Q: The target is a muconolactone isomerase domain-containing protein from an Actinomycetes bacterium.

Target sequence: MLFHVDARIPEGVDITPLLADEVAAVAELRRIGFIEQLFRRPDGSGAYLIVESESEATAQDTLDALPFPRAGLMVMYVTAIERM

Starting antibody Fv: VH: DVQLQESGPSLVKPSQTLSLTCSVTGDTSSLIFWSWIRKFPGNRLEYMGFVFNEDLAHYNPSLKSRISITRDTSKNQYYLDLNSVTTEDTATYYCANLALDYWGQGTLVTVSA VL: DIVLTQSPATLSVTPGNSVSLSCRASQSVRDRLHWYQQKSHESPRLLIKYADELESGIPSRFSGSGSGTDFTLSINSVETEDFGMYFCQQASFSTTTFGGGTKLEIK

Computed backbone of the complex, before any changes:
Amino acid sequence: MLFHVDARIPEGVDITPLLADEVAAVAELRRIGFIEQLFRRPDGSGAYLIVESESEATAQDTLDALPFPRAGLMVMYVTAIERM
Amino acid sequence: DVQLQESGPSLVKPSQTLSLTCSVTGDTSSLIFWSWIRKFPGNRLEYMGFVFNEDLAHYNPSLKSRISITRDTSKNQYYLDLNSVTTEDTATYYCANLALDYWGQGTLVTVSA
Amino acid sequence: DIVLTQSPATLSVTPGNSVSLSCRASQSVRDRLHWYQQKSHESPRLLIKYADELESGIPSRFSGSGSGTDFTLSINSVETEDFGMYFCQQASFSTTTFGGGTKLEIK
């Protein structure tokens, strides 16, 4: 199943301490095909992802393990989608 | 640089639980997902699953009823438990990171009466 | 599950010659196919990621090509250290799968 993810970094949040860890973890999730596409907003306020998972719950749990959401630096909104 | 080492029994009896430990050393600060893979006789590789916190993991559906992957961050170790084994579970077991860039050397586990 | 069929099962080659190893997927995996080498008594080593991206530290005589369902690993001028098993791996959301492998051996 496919899911759209709206990932938001709240105003005033400093992501710098965890940025290298986040980039590395995202790269791993891309290698296994969990993250299908990733689009950054140019203003640095967050990203949009397309992810592939067996369920919304599994997708949410996997995303929540990433450094940013785990540390409370990012809020992710997951919505089921399908190809047309 | 990251190094992984599997440890555990080399012989397990049918119906028992196969339990393995992966010990991780080196610069692991950016690696949070850890996997188990096995290679059967005849060179068939099977991805078993990965763990991403102490109790939360994603499993190969073919193993989901029998498998548990857990980690202990304080020891830099993660664990495989495979319940109710049969001779078909005889394989070389590898631990690796999620992206499969770093692999342990593998440990042969034989399931035999 | 997506089935990966590797051919040939065994490939005999004289060092210095070039070879191509095939991996065919039962359905499209786009470019999410990776190649590994495993020598005797060693763990697998990543060679190629995303069908054609050479992993850092891997000799340039290795290359990958293909997309969708048909993929090729090429080795130009095989060296004696290249003998061993080669596996393809597809990455998907539900389950990563591997091909059955190709054994590269000295002729």

A: Every structure and binding outcome here is computed, not measured in an assay.

Q: Numbering each chain sequentially, what happens with heavy L98K and A99G plus light Y50N and A91I?

A: Predicted binding is much weaker. Heavy 98 and 99, in CDR-H3, lose their backbone hydrogen bonds to target E28, as heavy N97 does its own bond. Light N50 gives up the tyrosine's hold on target R31. Loosening both helical residues probably matters, though no single mutation can be blamed.

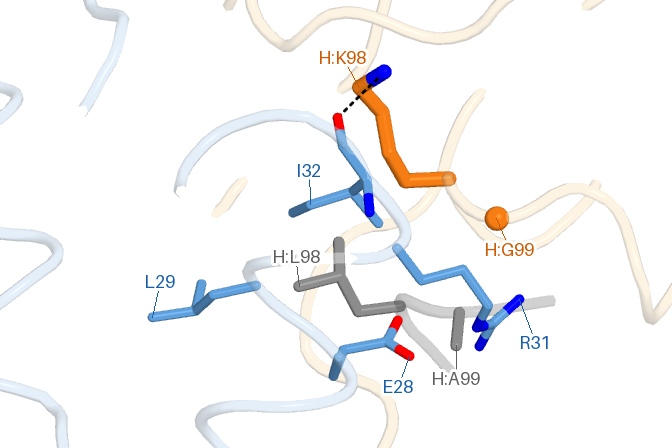
Heavy A99G and L98K near target E28, R31 and I32, with old side chains gray, new ones orange and target residues blue. These views use one predicted model apiece and draw its polar contacts as dashes; only those that persist from model to model count as bonds in the text.

Q: What about heavy F52M and D101Y with light S92T and F93Y?

A: This variant is predicted to bind worse. Heavy F52 in CDR-H2 lies against target D61, T62 and A65, whereas methionine reaches only T62. Neutral heavy Y101 loses the salt bridge to target R31. Light Y93 settles against target E52, apparently too little compensation.

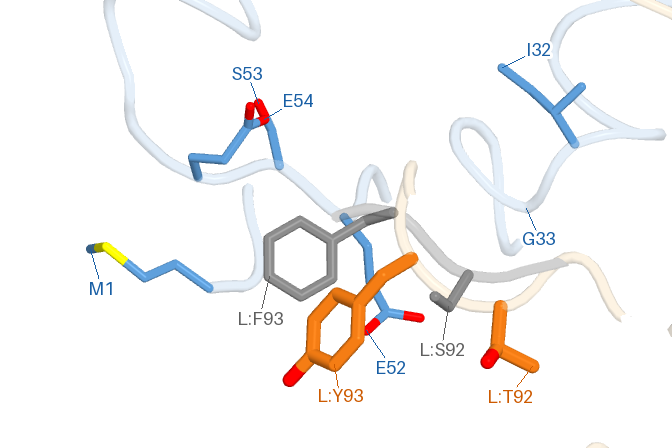
Light F93Y and S92T near target I32, G33 and E52.

Q: And heavy A99E alone?

A: Computed binding drops sharply, and no reliable bound arrangement emerges. The alanine sits against target E28 and R31, hydrogen bonding to both through its backbone. Glutamate plausibly crowds that spot and repels E28.

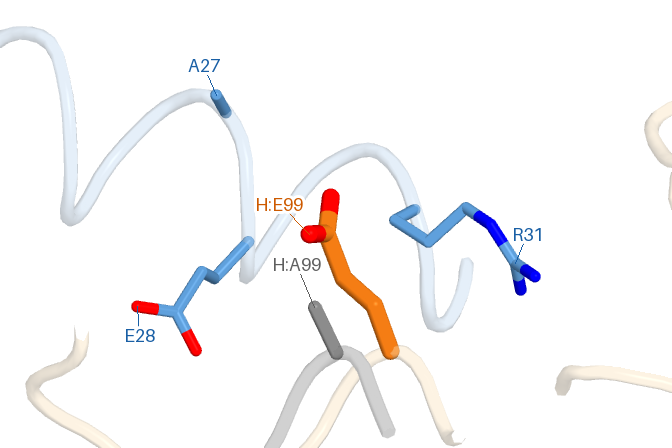
Heavy A99E near target A27, E28 and R31.

Q: How does heavy F52L fare with light R30K, R32L and K49Y?

A: Predicted binding is about the same, so the start remains the running best. Light K30 preserves the salt bridge to target E36, and light Y49 still touches target R31. Heavy L52 covers less helix, and light L32 trades hydrogen bonds for contact with target G33. Light H34 and Y36 each lose a bond to target R31.

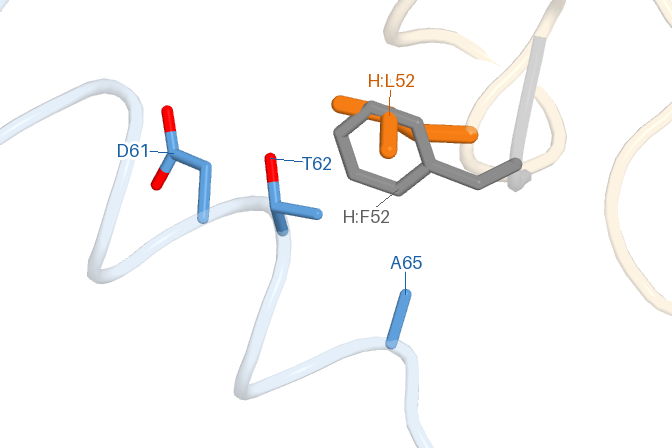
Heavy F52L near target D61, T62 and A65.

Q: What does heavy L31R do?

A: It is expected to help, and becomes the running best. The CDR-H1 leucine only grazes target E28, while arginine forms a salt bridge with it, suggesting that positive charge suits this acidic spot. Light R32 also gains a salt bridge, to target E52.

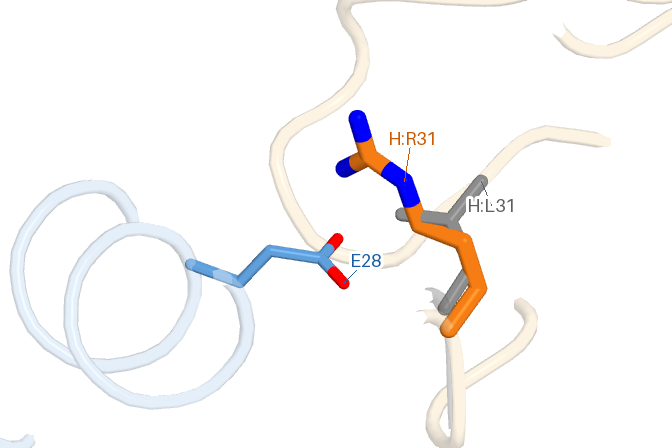
Heavy L31R beside target E28.

Q: And heavy L56M on that design?

A: Computed binding hardly moves, and the mutation is not kept. Both hydrophobic side chains rest against target D61 from CDR-H2, so methionine adds no new partner.

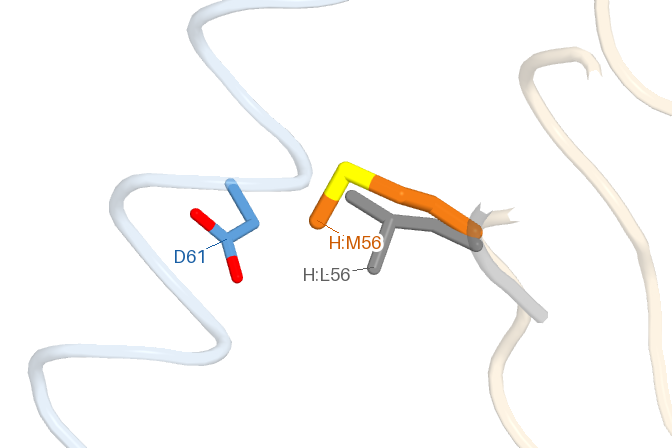
Heavy L56M beside target D61.

Q: What of heavy S29K and A99Y with light R30Y and A91S?

A: The variant is predicted to bind far worse, with no dependable placement on the target. Tyrosine may be too bulky for heavy 99, and at light 30 it cannot form arginine's salt bridges to target E36 and E52. Light A91 normally touches target I32, which polar serine may suit less. These causes cannot be separated.

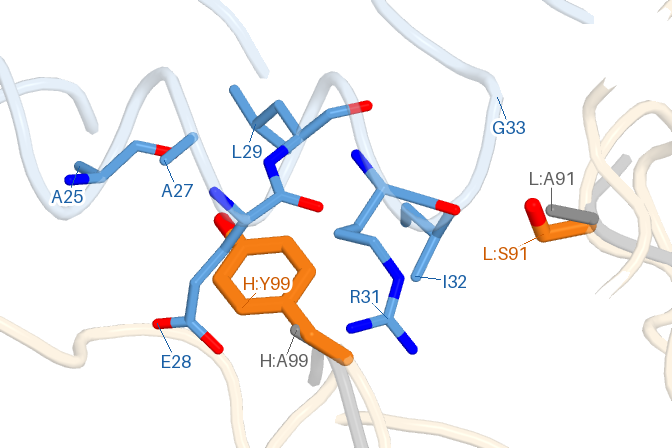
Heavy A99Y and light A91S, laid onto the earlier design's pose, near target E28, R31 and I32.

Q: How about heavy I32L, F52L, N53L and L56M together?

A: Computed binding goes up, and all four enter the running best. Heavy N53 has no stable partner, but leucine there lies against target A65 and R70, beside heavy L52 on target T62 and A65. Heavy L32 moves onto target E28, and heavy R31 switches its salt bridge to target D21. Broader hydrophobic coverage may explain the gain, but credit belongs to the group.

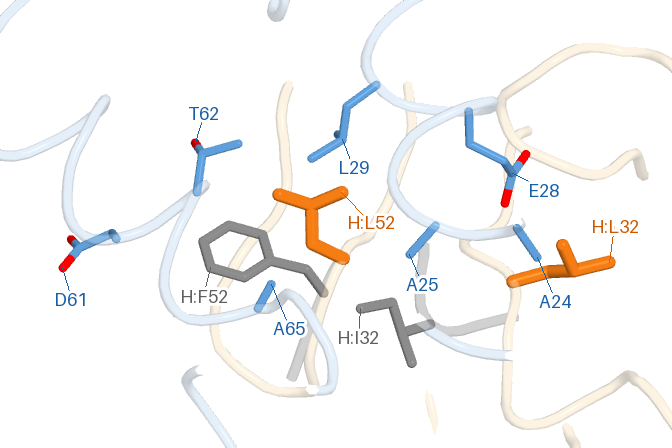
Heavy F52L and I32L near target A25, E28, T62 and A65.

Q: What follows from heavy L32Q?

A: Predicted binding is essentially unchanged, so leucine stays. Glutamine hydrogen bonds to the backbone of target D21 and touches target P67, but salt bridges from heavy R31 and D101 disappear. Gains and losses may cancel.

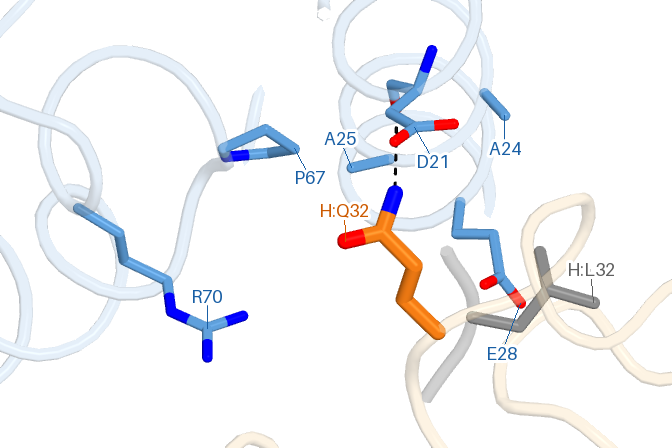
Heavy L32Q near target D21, E28 and P67.

Q: And heavy F33I?

A: It is expected to hurt badly. The CDR-H1 phenylalanine spans target A25, L29 and A65, while isoleucine retains only a backbone hydrogen bond to target E28. The shorter, branched side chain seems unable to fill this hydrophobic patch between helices.

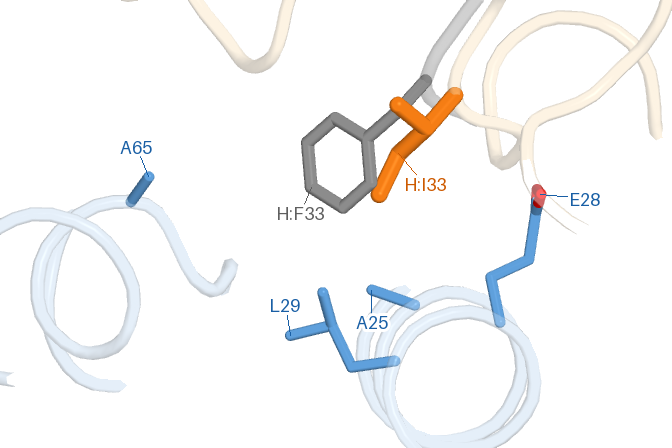
Heavy F33I near target A25, L29 and A65.

Q: What happens with heavy F50P and L53F plus light Y50I and A91L?

A: Predicted binding is far weaker, and the complex cannot be modelled with confidence. The mutations remove rings that contact target I32 and R31, and enlarge residues facing target A65 and I32. Proline might also distort the backbone, but the individual effects are unknown.

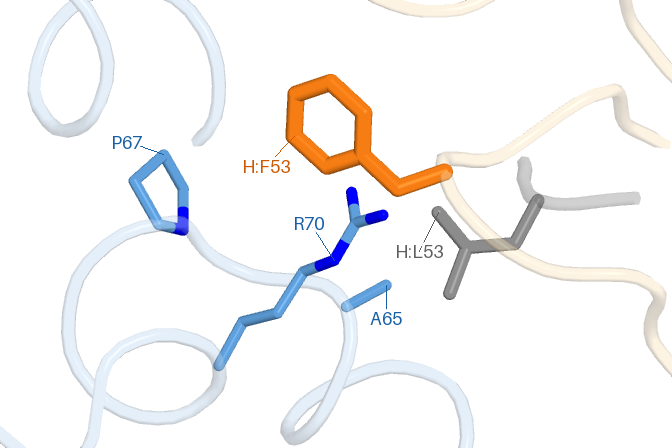
Heavy L53F near target A65, P67 and R70.

Q: What about heavy R31L, L32I, L52Y and M56L?

A: Computed binding goes down steeply. Heavy 31 loses its salt bridge to target D21 and its contacts along that helix. Heavy Y52 touches target D61 and T62 but leaves A65, and heavy F33 loses its backbone bond to target E28. Removing the arginine probably contributes, given its earlier predicted benefit.

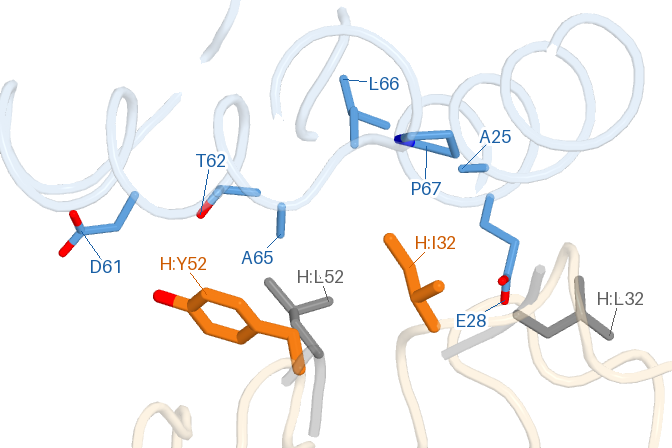
Heavy L52Y and L32I near target A25, E28, D61 and T62.

Q: And heavy M56L by itself?

A: This reversion is predicted to bind better and becomes the running best. Either residue touches target D61, so the local contact does not explain it. Elsewhere, heavy L32 gains contact with target A25 and a backbone bond to target E28, while heavy R31 leaves target D21 for E28. The opposite swap was neutral earlier, so context seems to matter.

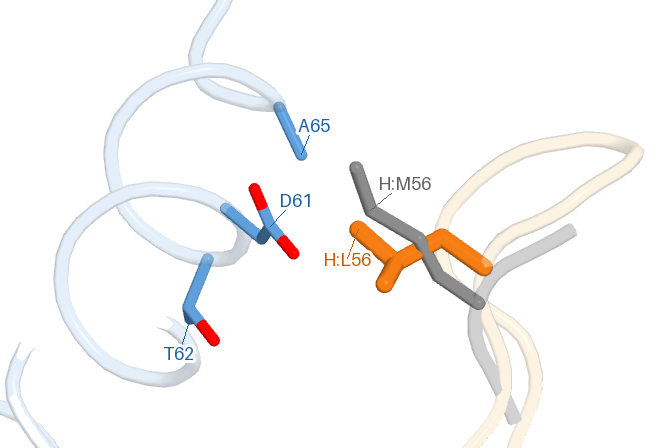
Heavy M56L near target D61, T62 and A65.

Q: How do heavy L52V, L53N and L98T fare with light S92P?

A: Together they are expected to hurt. The smaller heavy V52 and polar heavy N53 largely let go of target A65, and heavy N53 also loses target R70. Heavy T98 keeps target I32 but loses E28. Reduced coverage of both helices is a plausible cause.

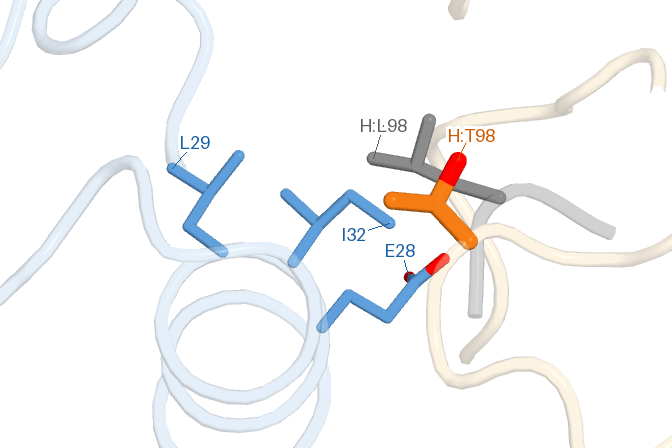
Heavy L98T near target E28, L29 and I32.

Q: What does heavy D55V do?

A: Predicted binding is much weaker. Neither residue makes lasting contact with the target, so direct contacts offer no explanation. Heavy R31 and L32 lose contacts with target E28 and A25; perhaps the aspartate supports the shape of CDR-H2 and thereby its neighbours.

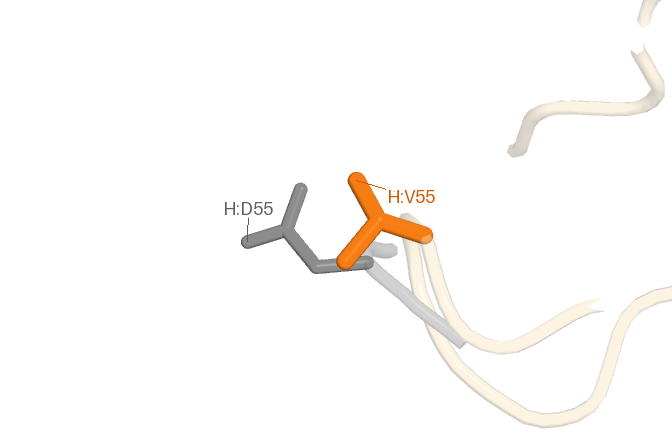
Heavy D55V, with no target residue close enough to be drawn.

Q: Which design is best overall?

A: The one carrying heavy L31R, I32L, F52L and N53L, with heavy 56 back to leucine. It is predicted to bind far better than the start.

Final sequence: VH: DVQLQESGPSLVKPSQTLSLTCSVTGDTSSRLFWSWIRKFPGNRLEYMGFVLLEDLAHYNPSLKSRISITRDTSKNQYYLDLNSVTTEDTATYYCANLALDYWGQGTLVTVSA VL: DIVLTQSPATLSVTPGNSVSLSCRASQSVRDRLHWYQQKSHESPRLLIKYADELESGIPSRFSGSGSGTDFTLSINSVETEDFGMYFCQQASFSTTTFGGGTKLEIK

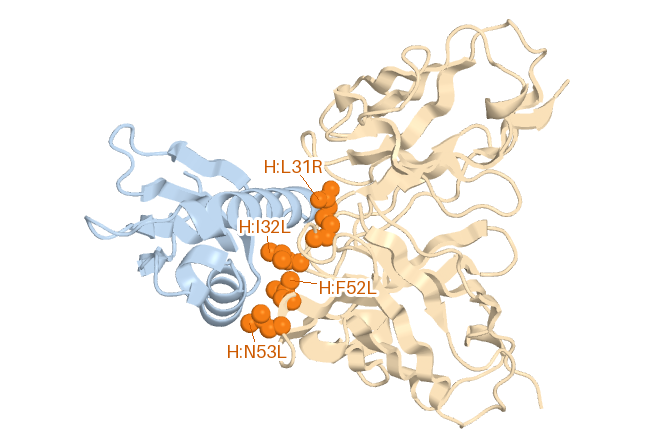
The final complex, with the target pale blue, the binder pale orange and side chains that differ from the start as orange spheres.

Q: What does this target want from a binder?

A: The predictions favor a close grip on target E28, R31 and I32. Heavy N97, L98 and A99 hydrogen bond to E28, with a small, uncharged alanine preferred at 99. Light H34, Y36 and Y50 hold target R31, while heavy F50 and light A91 and F93 cover target I32.

They also favor arginine at heavy 31, phenylalanine at heavy 33, and leucines at heavy 52, 53 and 56 along the helix bearing target D61, T62 and A65, though 52 and 53 are supported only in combination. Heavy 32 accepts leucine or glutamine.

Avoid acidic or bulky residues at heavy 99, shrinking heavy F33, and assuming that heavy D55 is dispensable because it sits off the interface.